# Nanobody mutations at the surface of a YgiT-type zinc finger

The target is a YgiT-type zinc finger domain protein from candidate division NC10.

Target sequence: MKCDICGKNSAKVRRLTQPVGRDSSSFLVRNVPVVSCLSCGESYLTAETLKELERMRLHWRELTKQEKVPVATFVGAA

Starting nanobody, numbered sequentially along the chain: QVQLVESGGGVVQPGRSLRLSCAASGSGFIITRAGWYRQAPGKQRELVASIDVERGTTNYADSVKGRFTISRDNSKNTMYLQMNSLKPEDTAVYYCYALVGLLELFIFNIKVLYWGQGTQVTVSS

All structures here are models, and each outcome reflects a computed assessment of the interface, not a measured affinity.

## CDR3 beside the target's helix and Gly21 loop

Round 1 introduces F106I into the binder's CDR3, and predicted binding is essentially unchanged. Phe106 lies against target Val20 and the helix residues Leu53, Glu54 and Arg57. The smaller isoleucine keeps Val20, Glu54 and a backbone hydrogen bond to target Gly21, while binder Ile107 and Ile110 gain contacts that may offset the loss. The parent sequence, meaning the best design so far, stays as it is.

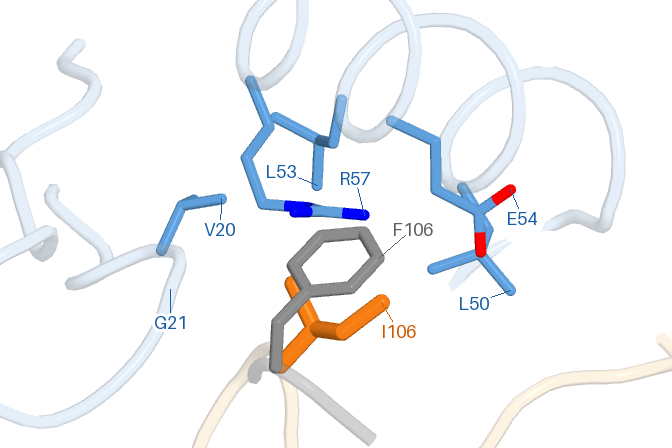
F106I near target Val20, Gly21, Leu53 and Arg57, with the old side chain gray, the new one orange and the target's residues blue. The close-ups each come from a single predicted structure, whose polar contacts are dashed; the text follows the consensus of the predictions, so the two can differ.

In round 2, I110M improves predicted binding. Binder Ile110 rests on target Leu45, whereas methionine also reaches target Gln18 and Val34. Its longer, flexible side chain probably covers this largely nonpolar strand surface more fully. Met110 enters the parent sequence.

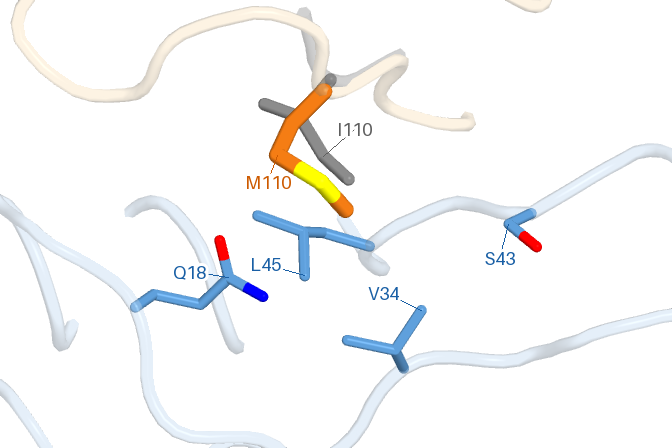
I110M beside target Gln18, Val34 and Leu45.

Round 3 combines G28T, V53Y, G101L and F106P, with no clear change in the modelled interaction. The first three positions make no steady contact before or after. Pro106 retains only target Gly21 and Arg57 and loses the backbone hydrogen bond, while binder Leu105 moves onto target Leu50. The contacts do not fully explain why so much loss is tolerated, and nothing is retained.

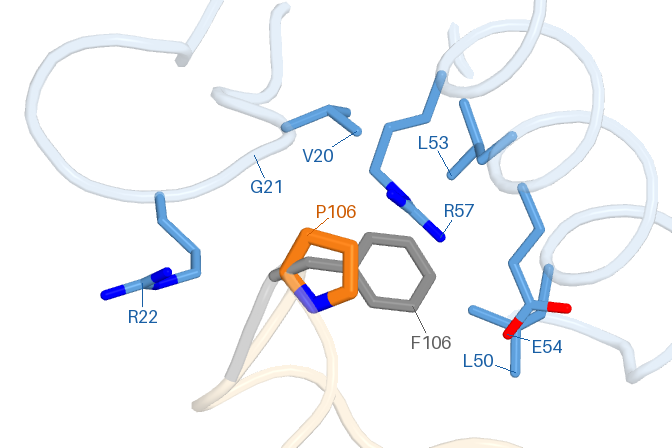
F106P with target Val20, Gly21, Leu53 and Arg57.

The pair E104D and L105S, in round 4, is expected to enhance affinity. Binder Glu104 has no steady partner, but Asp104 forms a salt bridge and a backbone hydrogen bond with target Arg22. Ser105, like the leucine before it, only grazes this loop. The shorter acid may hold its charge nearer the arginine, although neither mutation is tested alone. Both are carried forward.

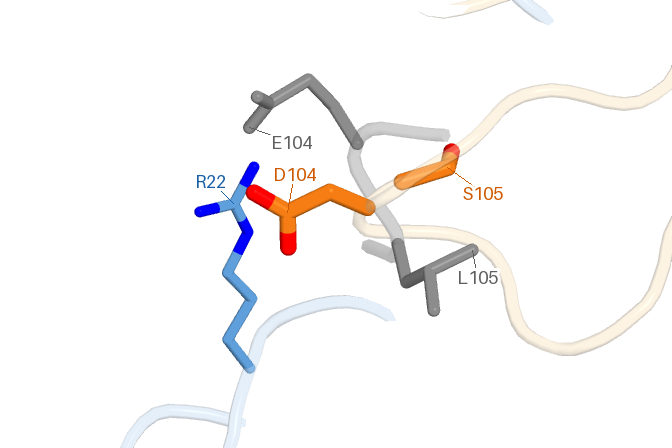
E104D and L105S next to target Arg22.

## The edge strand and the surfaces around it

Round 5 makes Y97K, L102G, F106Y and K111A, and the result is expected to be a much weaker binder. No reliable pose emerges, so the new contacts are unknown. In the parent sequence, Tyr97 holds target Ile5, Leu102 touches target Leu50, Phe106 covers the helix, and Lys111 pairs with target Glu42. Disturbing all of these together may be too much, but the loss cannot be assigned to any one.

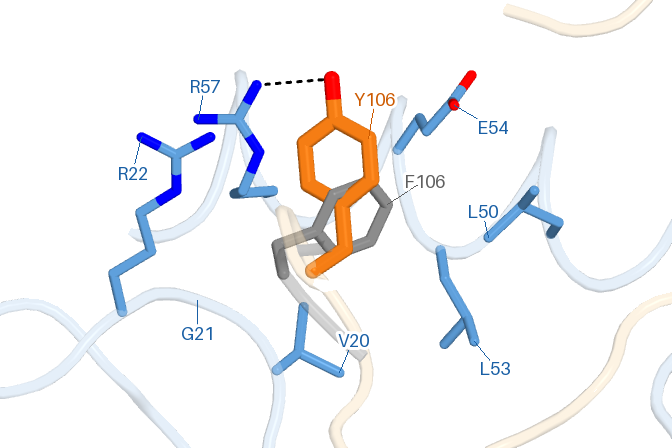
F106Y near target Val20, Gly21, Leu53 and Arg57.

With L99Y alone, in round 6, predicted binding is greatly reduced, again without a trustworthy pose. Binder Leu99 sits among target Ile5, Glu42 and Tyr44. A rigid ring with a hydroxyl probably cannot fit the space that leucine fills, and Leu99 remains.

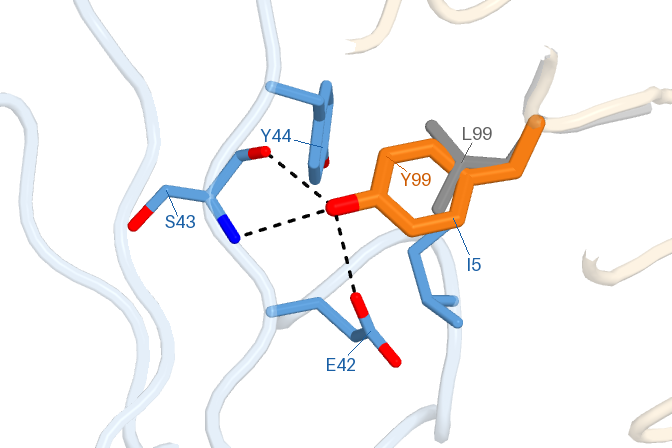
L99Y among target Ile5, Glu42 and Tyr44.

Round 7 applies F106I to the current parent sequence, and the two are about equal by the score. Isoleucine keeps the backbone bond to target Gly21 and lies against target Val20, Leu53, Glu54 and Arg57. Binder Ile107 gains target Leu45, while binder positions 102 and 106 both lose target Leu50. An aromatic ring appears unnecessary here, but the mutation is not adopted.

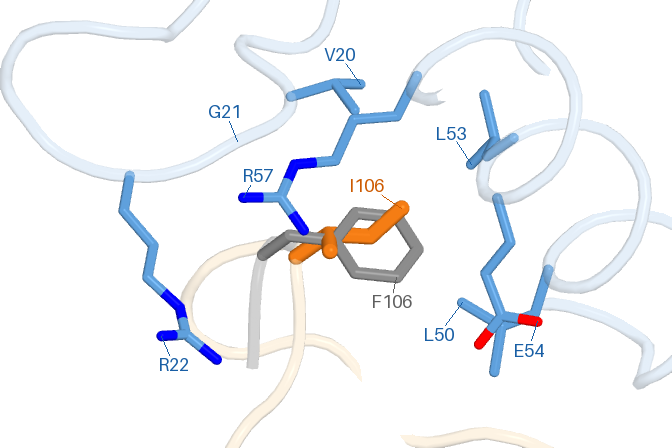
F106I with target Val20, Leu53, Glu54 and Arg57.

In round 8, L113M with Y114R makes the modelled interaction far weaker. Binder Leu113 forms backbone hydrogen bonds to target Leu45 and Ala47. Methionine adds contact with target Ile5 but loses the Ala47 bond, and Arg114 gives up tyrosine's packing on that same alanine, only brushing target Leu50. The pairing seems to fray where the target's strand meets its helix, and both mutations are discarded.

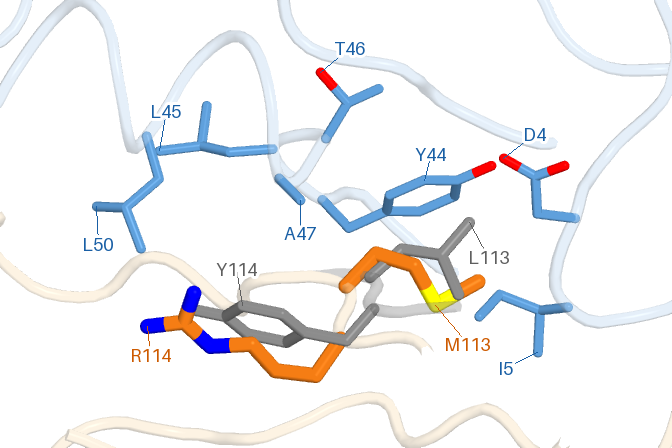
L113M and Y114R along target Asp4, Tyr44, Leu45 and Ala47.

S50N, in CDR2, leaves predicted binding about the same in round 9. Binder Ser50 scarcely reaches target Ile5, whereas asparagine hydrogen bonds to its backbone. The new bond may only repay the cost of taking the amide out of water. The parent sequence keeps serine.

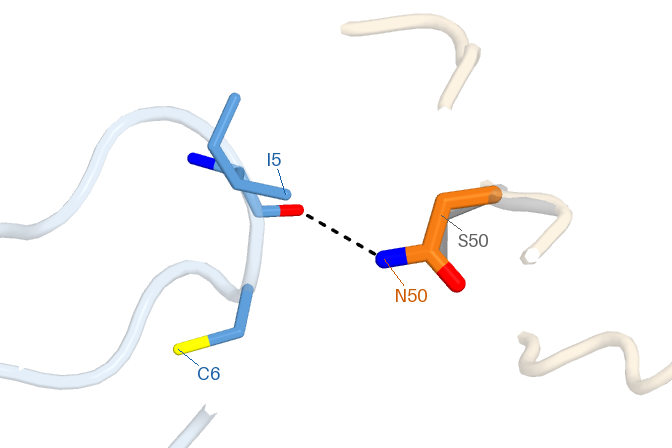
S50N beside target Ile5 and Cys6.

## The CDR3 turn and its supporting residues

Round 10 brings together F106I, I107V, F108P and N109G, and is superior by the score. Ile106 preserves nearly all of phenylalanine's contacts, and binder position 107 shifts from target Val20 and Leu53 to Leu45. Pro108 just touches target Gly21, Gly109 has no steady partner, and binder Leu102 leaves target Leu50. Since F106I alone is neutral, the gain probably involves the other mutations, perhaps through a turn favored by proline and glycine. All four join the parent sequence.

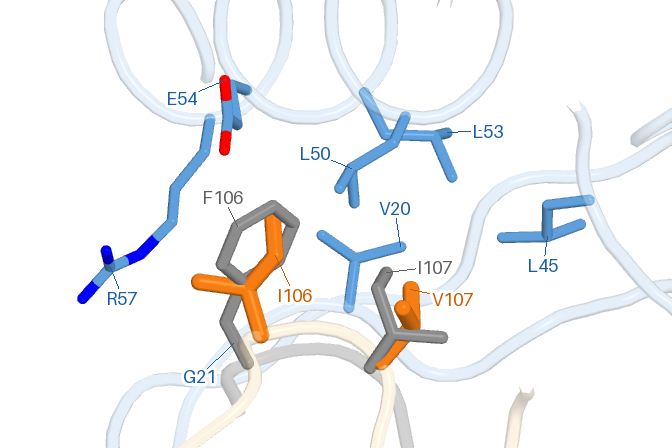
F106I and I107V near target Val20, Leu45, Leu50 and Leu53.

Predicted binding is reduced in round 11 by R33F, I106F, P108N and L113F. In CDR1, Phe33 still lies against target Ile5 and Glu42 but cannot form arginine's salt bridge to the latter. Phe106 keeps the helix contacts, Asn108 bonds to the backbone of target Pro19, and Phe113 adds target Ile5, while binder Trp115 loses target Asp4. Removal of the charge pair or the proline may outweigh these additions, and the set is dropped.

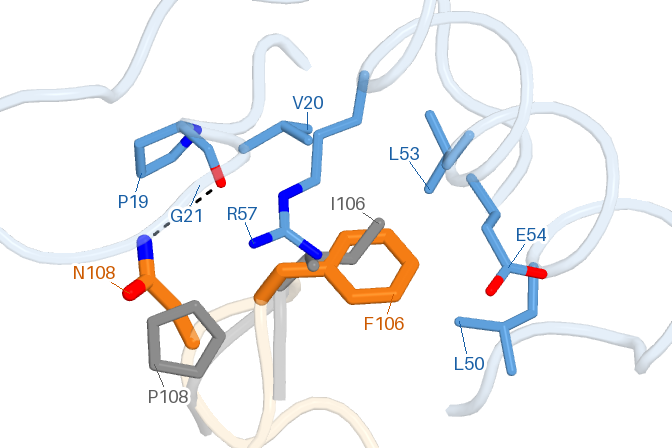
I106F and P108N near target Pro19, Val20, Gly21 and Leu53.

L99P, in round 12, is expected to reduce affinity sharply. Binder Pro99 touches only target Ile5, giving up Glu42 and Tyr44. Elsewhere, binder Arg33 leaves target Ile5, binder Tyr37 loses its bond to target Cys3, and binder Ile106 leaves target Val20. These scattered losses suggest that Leu99, which stays, helps seat the whole binder.

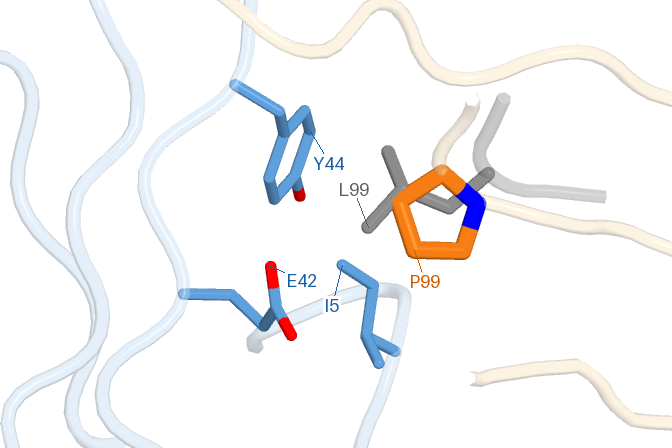
L99P with target Ile5, Glu42 and Tyr44.

Round 13 tests R33Y, I106P, V107I and M110I, and the modelled interaction gets weaker. Tyr33 lacks the salt bridge to target Glu42, and Ile110 retreats to target Leu45 alone, reversing the mutation of round 2. Pro106 holds the target's loop and Arg57 but leaves the rest of the helix, while Ile107 takes up target Gln18, Val20 and Leu53. Proline at 106 is tolerated in round 3, so positions 33 and 110 are the likelier causes. None is kept.

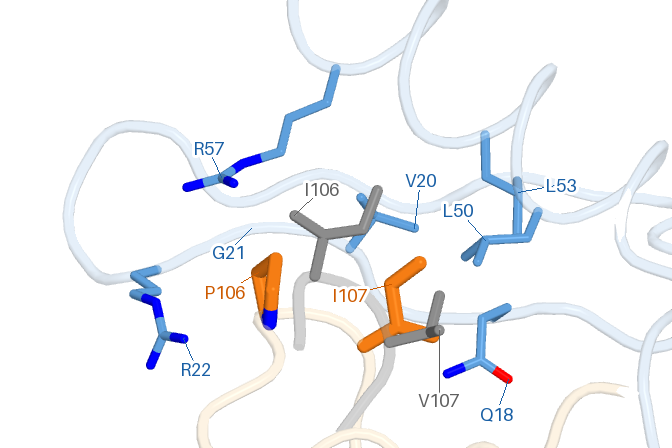
I106P and V107I near target Gln18, Val20, Arg22 and Leu53.

## From the cysteine loop across to Arg22

The Y97R variant of round 14 is inferior by the score. Binder Tyr97 lies against target Ile5 and hydrogen bonds to its backbone. Arginine transfers both interactions to target Asp4, without forming a salt bridge. The ring's cover of the nonpolar isoleucine appears to be worth more, so tyrosine stays.

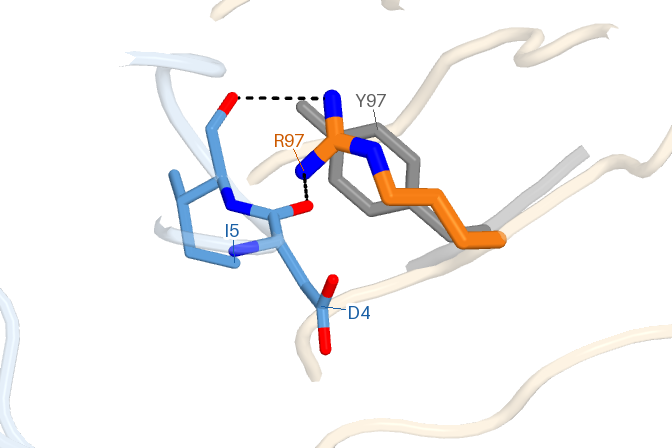
Y97R beside target Asp4 and Ile5.

Round 15 pairs I106L with V107P and gives what is expected to be a weaker binder. Leu106 keeps only target Gly21 and Arg57 and loses the backbone hydrogen bond, while binder position 107 trades target Leu45 for Gln18, Pro19 and Leu53. Because leucine and isoleucine are so similar in size, a change in loop shape, possibly imposed by proline, is a plausible cause. The parent sequence stands.

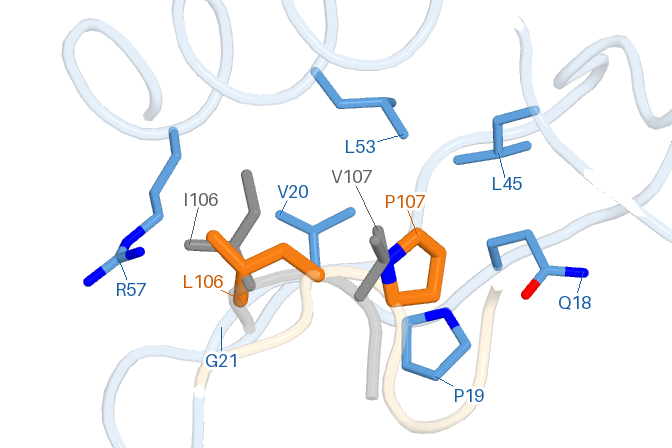
I106L and V107P with target Pro19, Gly21, Leu45 and Leu53.

In round 16, S50R, Y97D, D104E and I106Y together reduce predicted binding greatly. Arg50 gains target Ile5 and Cys6, and Glu104 preserves both interactions with target Arg22. Asp97, however, abandons target Ile5 and barely meets Asp4, another acid. Tyr106 shifts toward the target's loop, away from Val20 and most of the helix. Lost nonpolar packing at these two binder positions probably dominates, and the set is rejected.

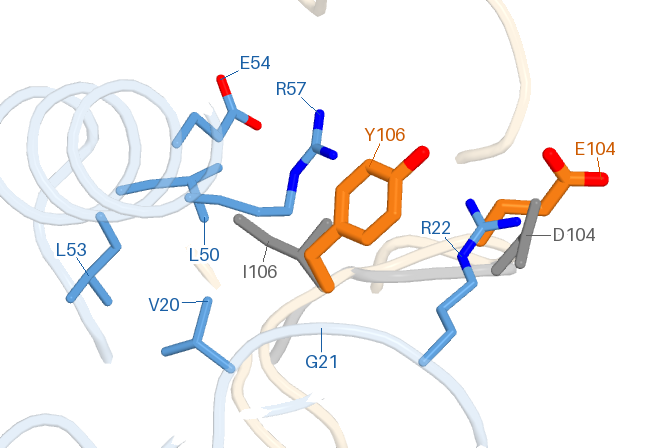
I106Y and D104E near target Val20, Arg22, Leu53 and Arg57.

D104K and Y114S, in round 17, are expected to reduce affinity. Binder Lys104 still touches target Arg22, but a like charge replaces the salt bridge and the hydrogen bond disappears. Ser114 no longer rests on target Ala47. Either loss could account for the result, and neither mutation is retained.

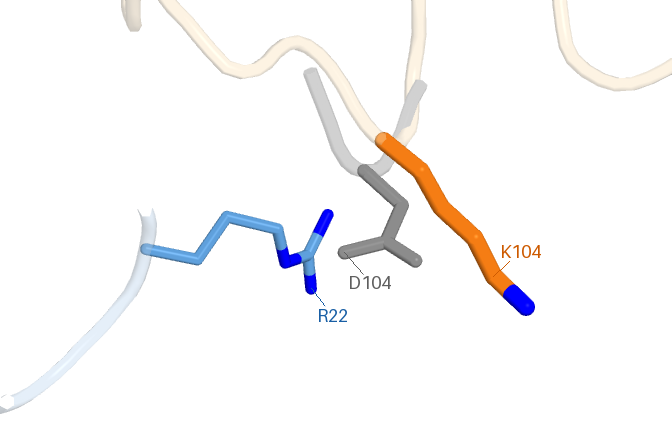
D104K next to target Arg22.

## The two sides of target Tyr44

Round 18 introduces L113D, which is far inferior by the score. Aspartate keeps leucine's contacts with target Asp4 and Tyr44 and both backbone hydrogen bonds, but it brings a negative charge close to Asp4. Repulsion and partial burial of that charge probably explain the penalty. The binder keeps Leu113.

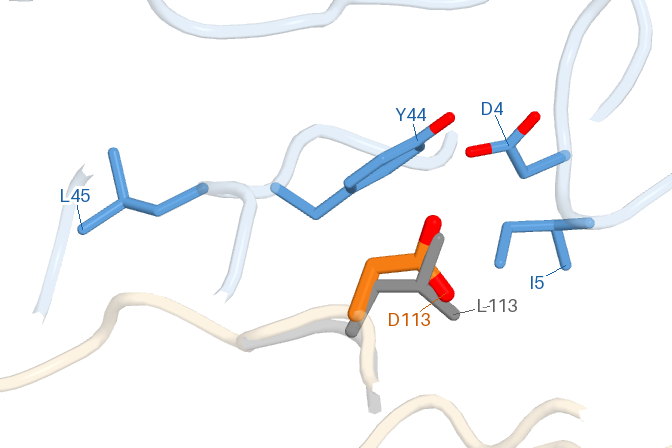
L113D among target Asp4, Ile5, Tyr44 and Leu45.

With L99M, in round 19, the modelled interaction gets weaker, and the mutation is set aside. Binder Met99 touches target Ile5, Glu42 and Tyr44 just as leucine does, so the contacts alone do not explain the decline. Taken with the tyrosine and proline variants, it suggests a site that selects for leucine's compact, branched shape.

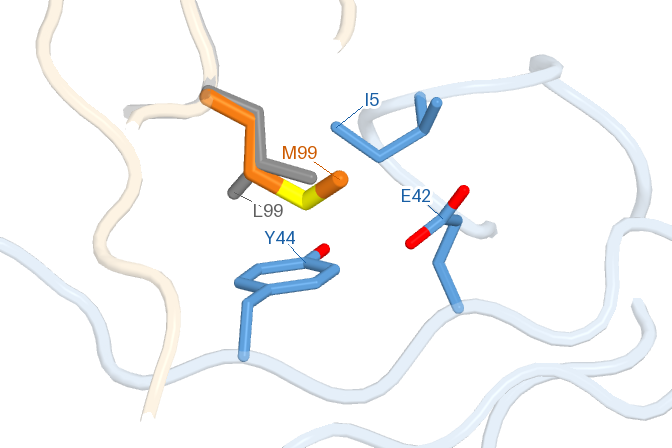
L99M among target Ile5, Glu42 and Tyr44.

## What the predictions favor

The best design comes from round 10 and carries E104D, L105S, F106I, I107V, F108P, N109G and I110M. It has a confidently modelled interface and is expected to be a much stronger binder than the starting nanobody.

Final sequence: QVQLVESGGGVVQPGRSLRLSCAASGSGFIITRAGWYRQAPGKQRELVASIDVERGTTNYADSVKGRFTISRDNSKNTMYLQMNSLKPEDTAVYYCYALVGLLDSIVPGMKVLYWGQGTQVTVSS

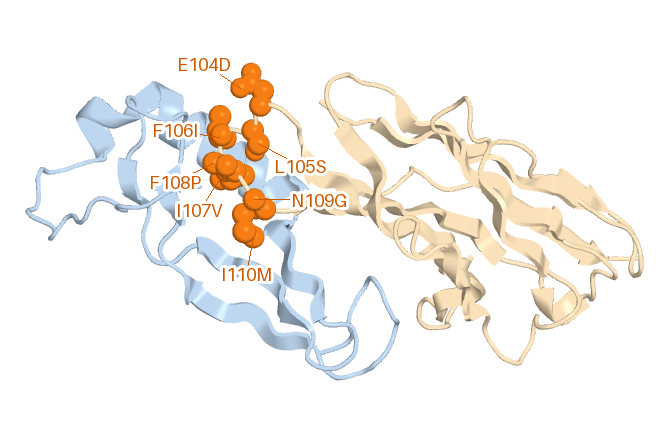
The final complex, with the target pale blue, the binder pale orange and the side chains that differ from the start as orange spheres.

The predictions favor a binder that pairs its backbone, through Lys111 and Leu113, with target Leu45 and Ala47, and covers target Ile5 and Tyr44 with closely fitting side chains. Single mutations support leucine at binder position 99, tyrosine over arginine at 97, and leucine over an acid at 113. They also support methionine at 110, spanning target Gln18, Val34 and Leu45. Framework Tyr37, Leu47 and Trp115 meet the target's cysteine loop, but are never varied.

Evidence from combined mutations is less certain. It favors an acid at binder position 104 for target Arg22, basic residues at 33 and 111 for target Glu42, and tyrosine at 114 against target Ala47. Isoleucine and phenylalanine serve about equally at 106, between target Val20 and the helix, and the best design follows that position with Val107, Pro108 and Gly109.

The models argue against changing the shape of binder Leu99, uncovering target Ile5, or placing like charges beside target Asp4 or Arg22. An added contact, such as the hydrogen bond from binder position 50, does not by itself improve predicted binding.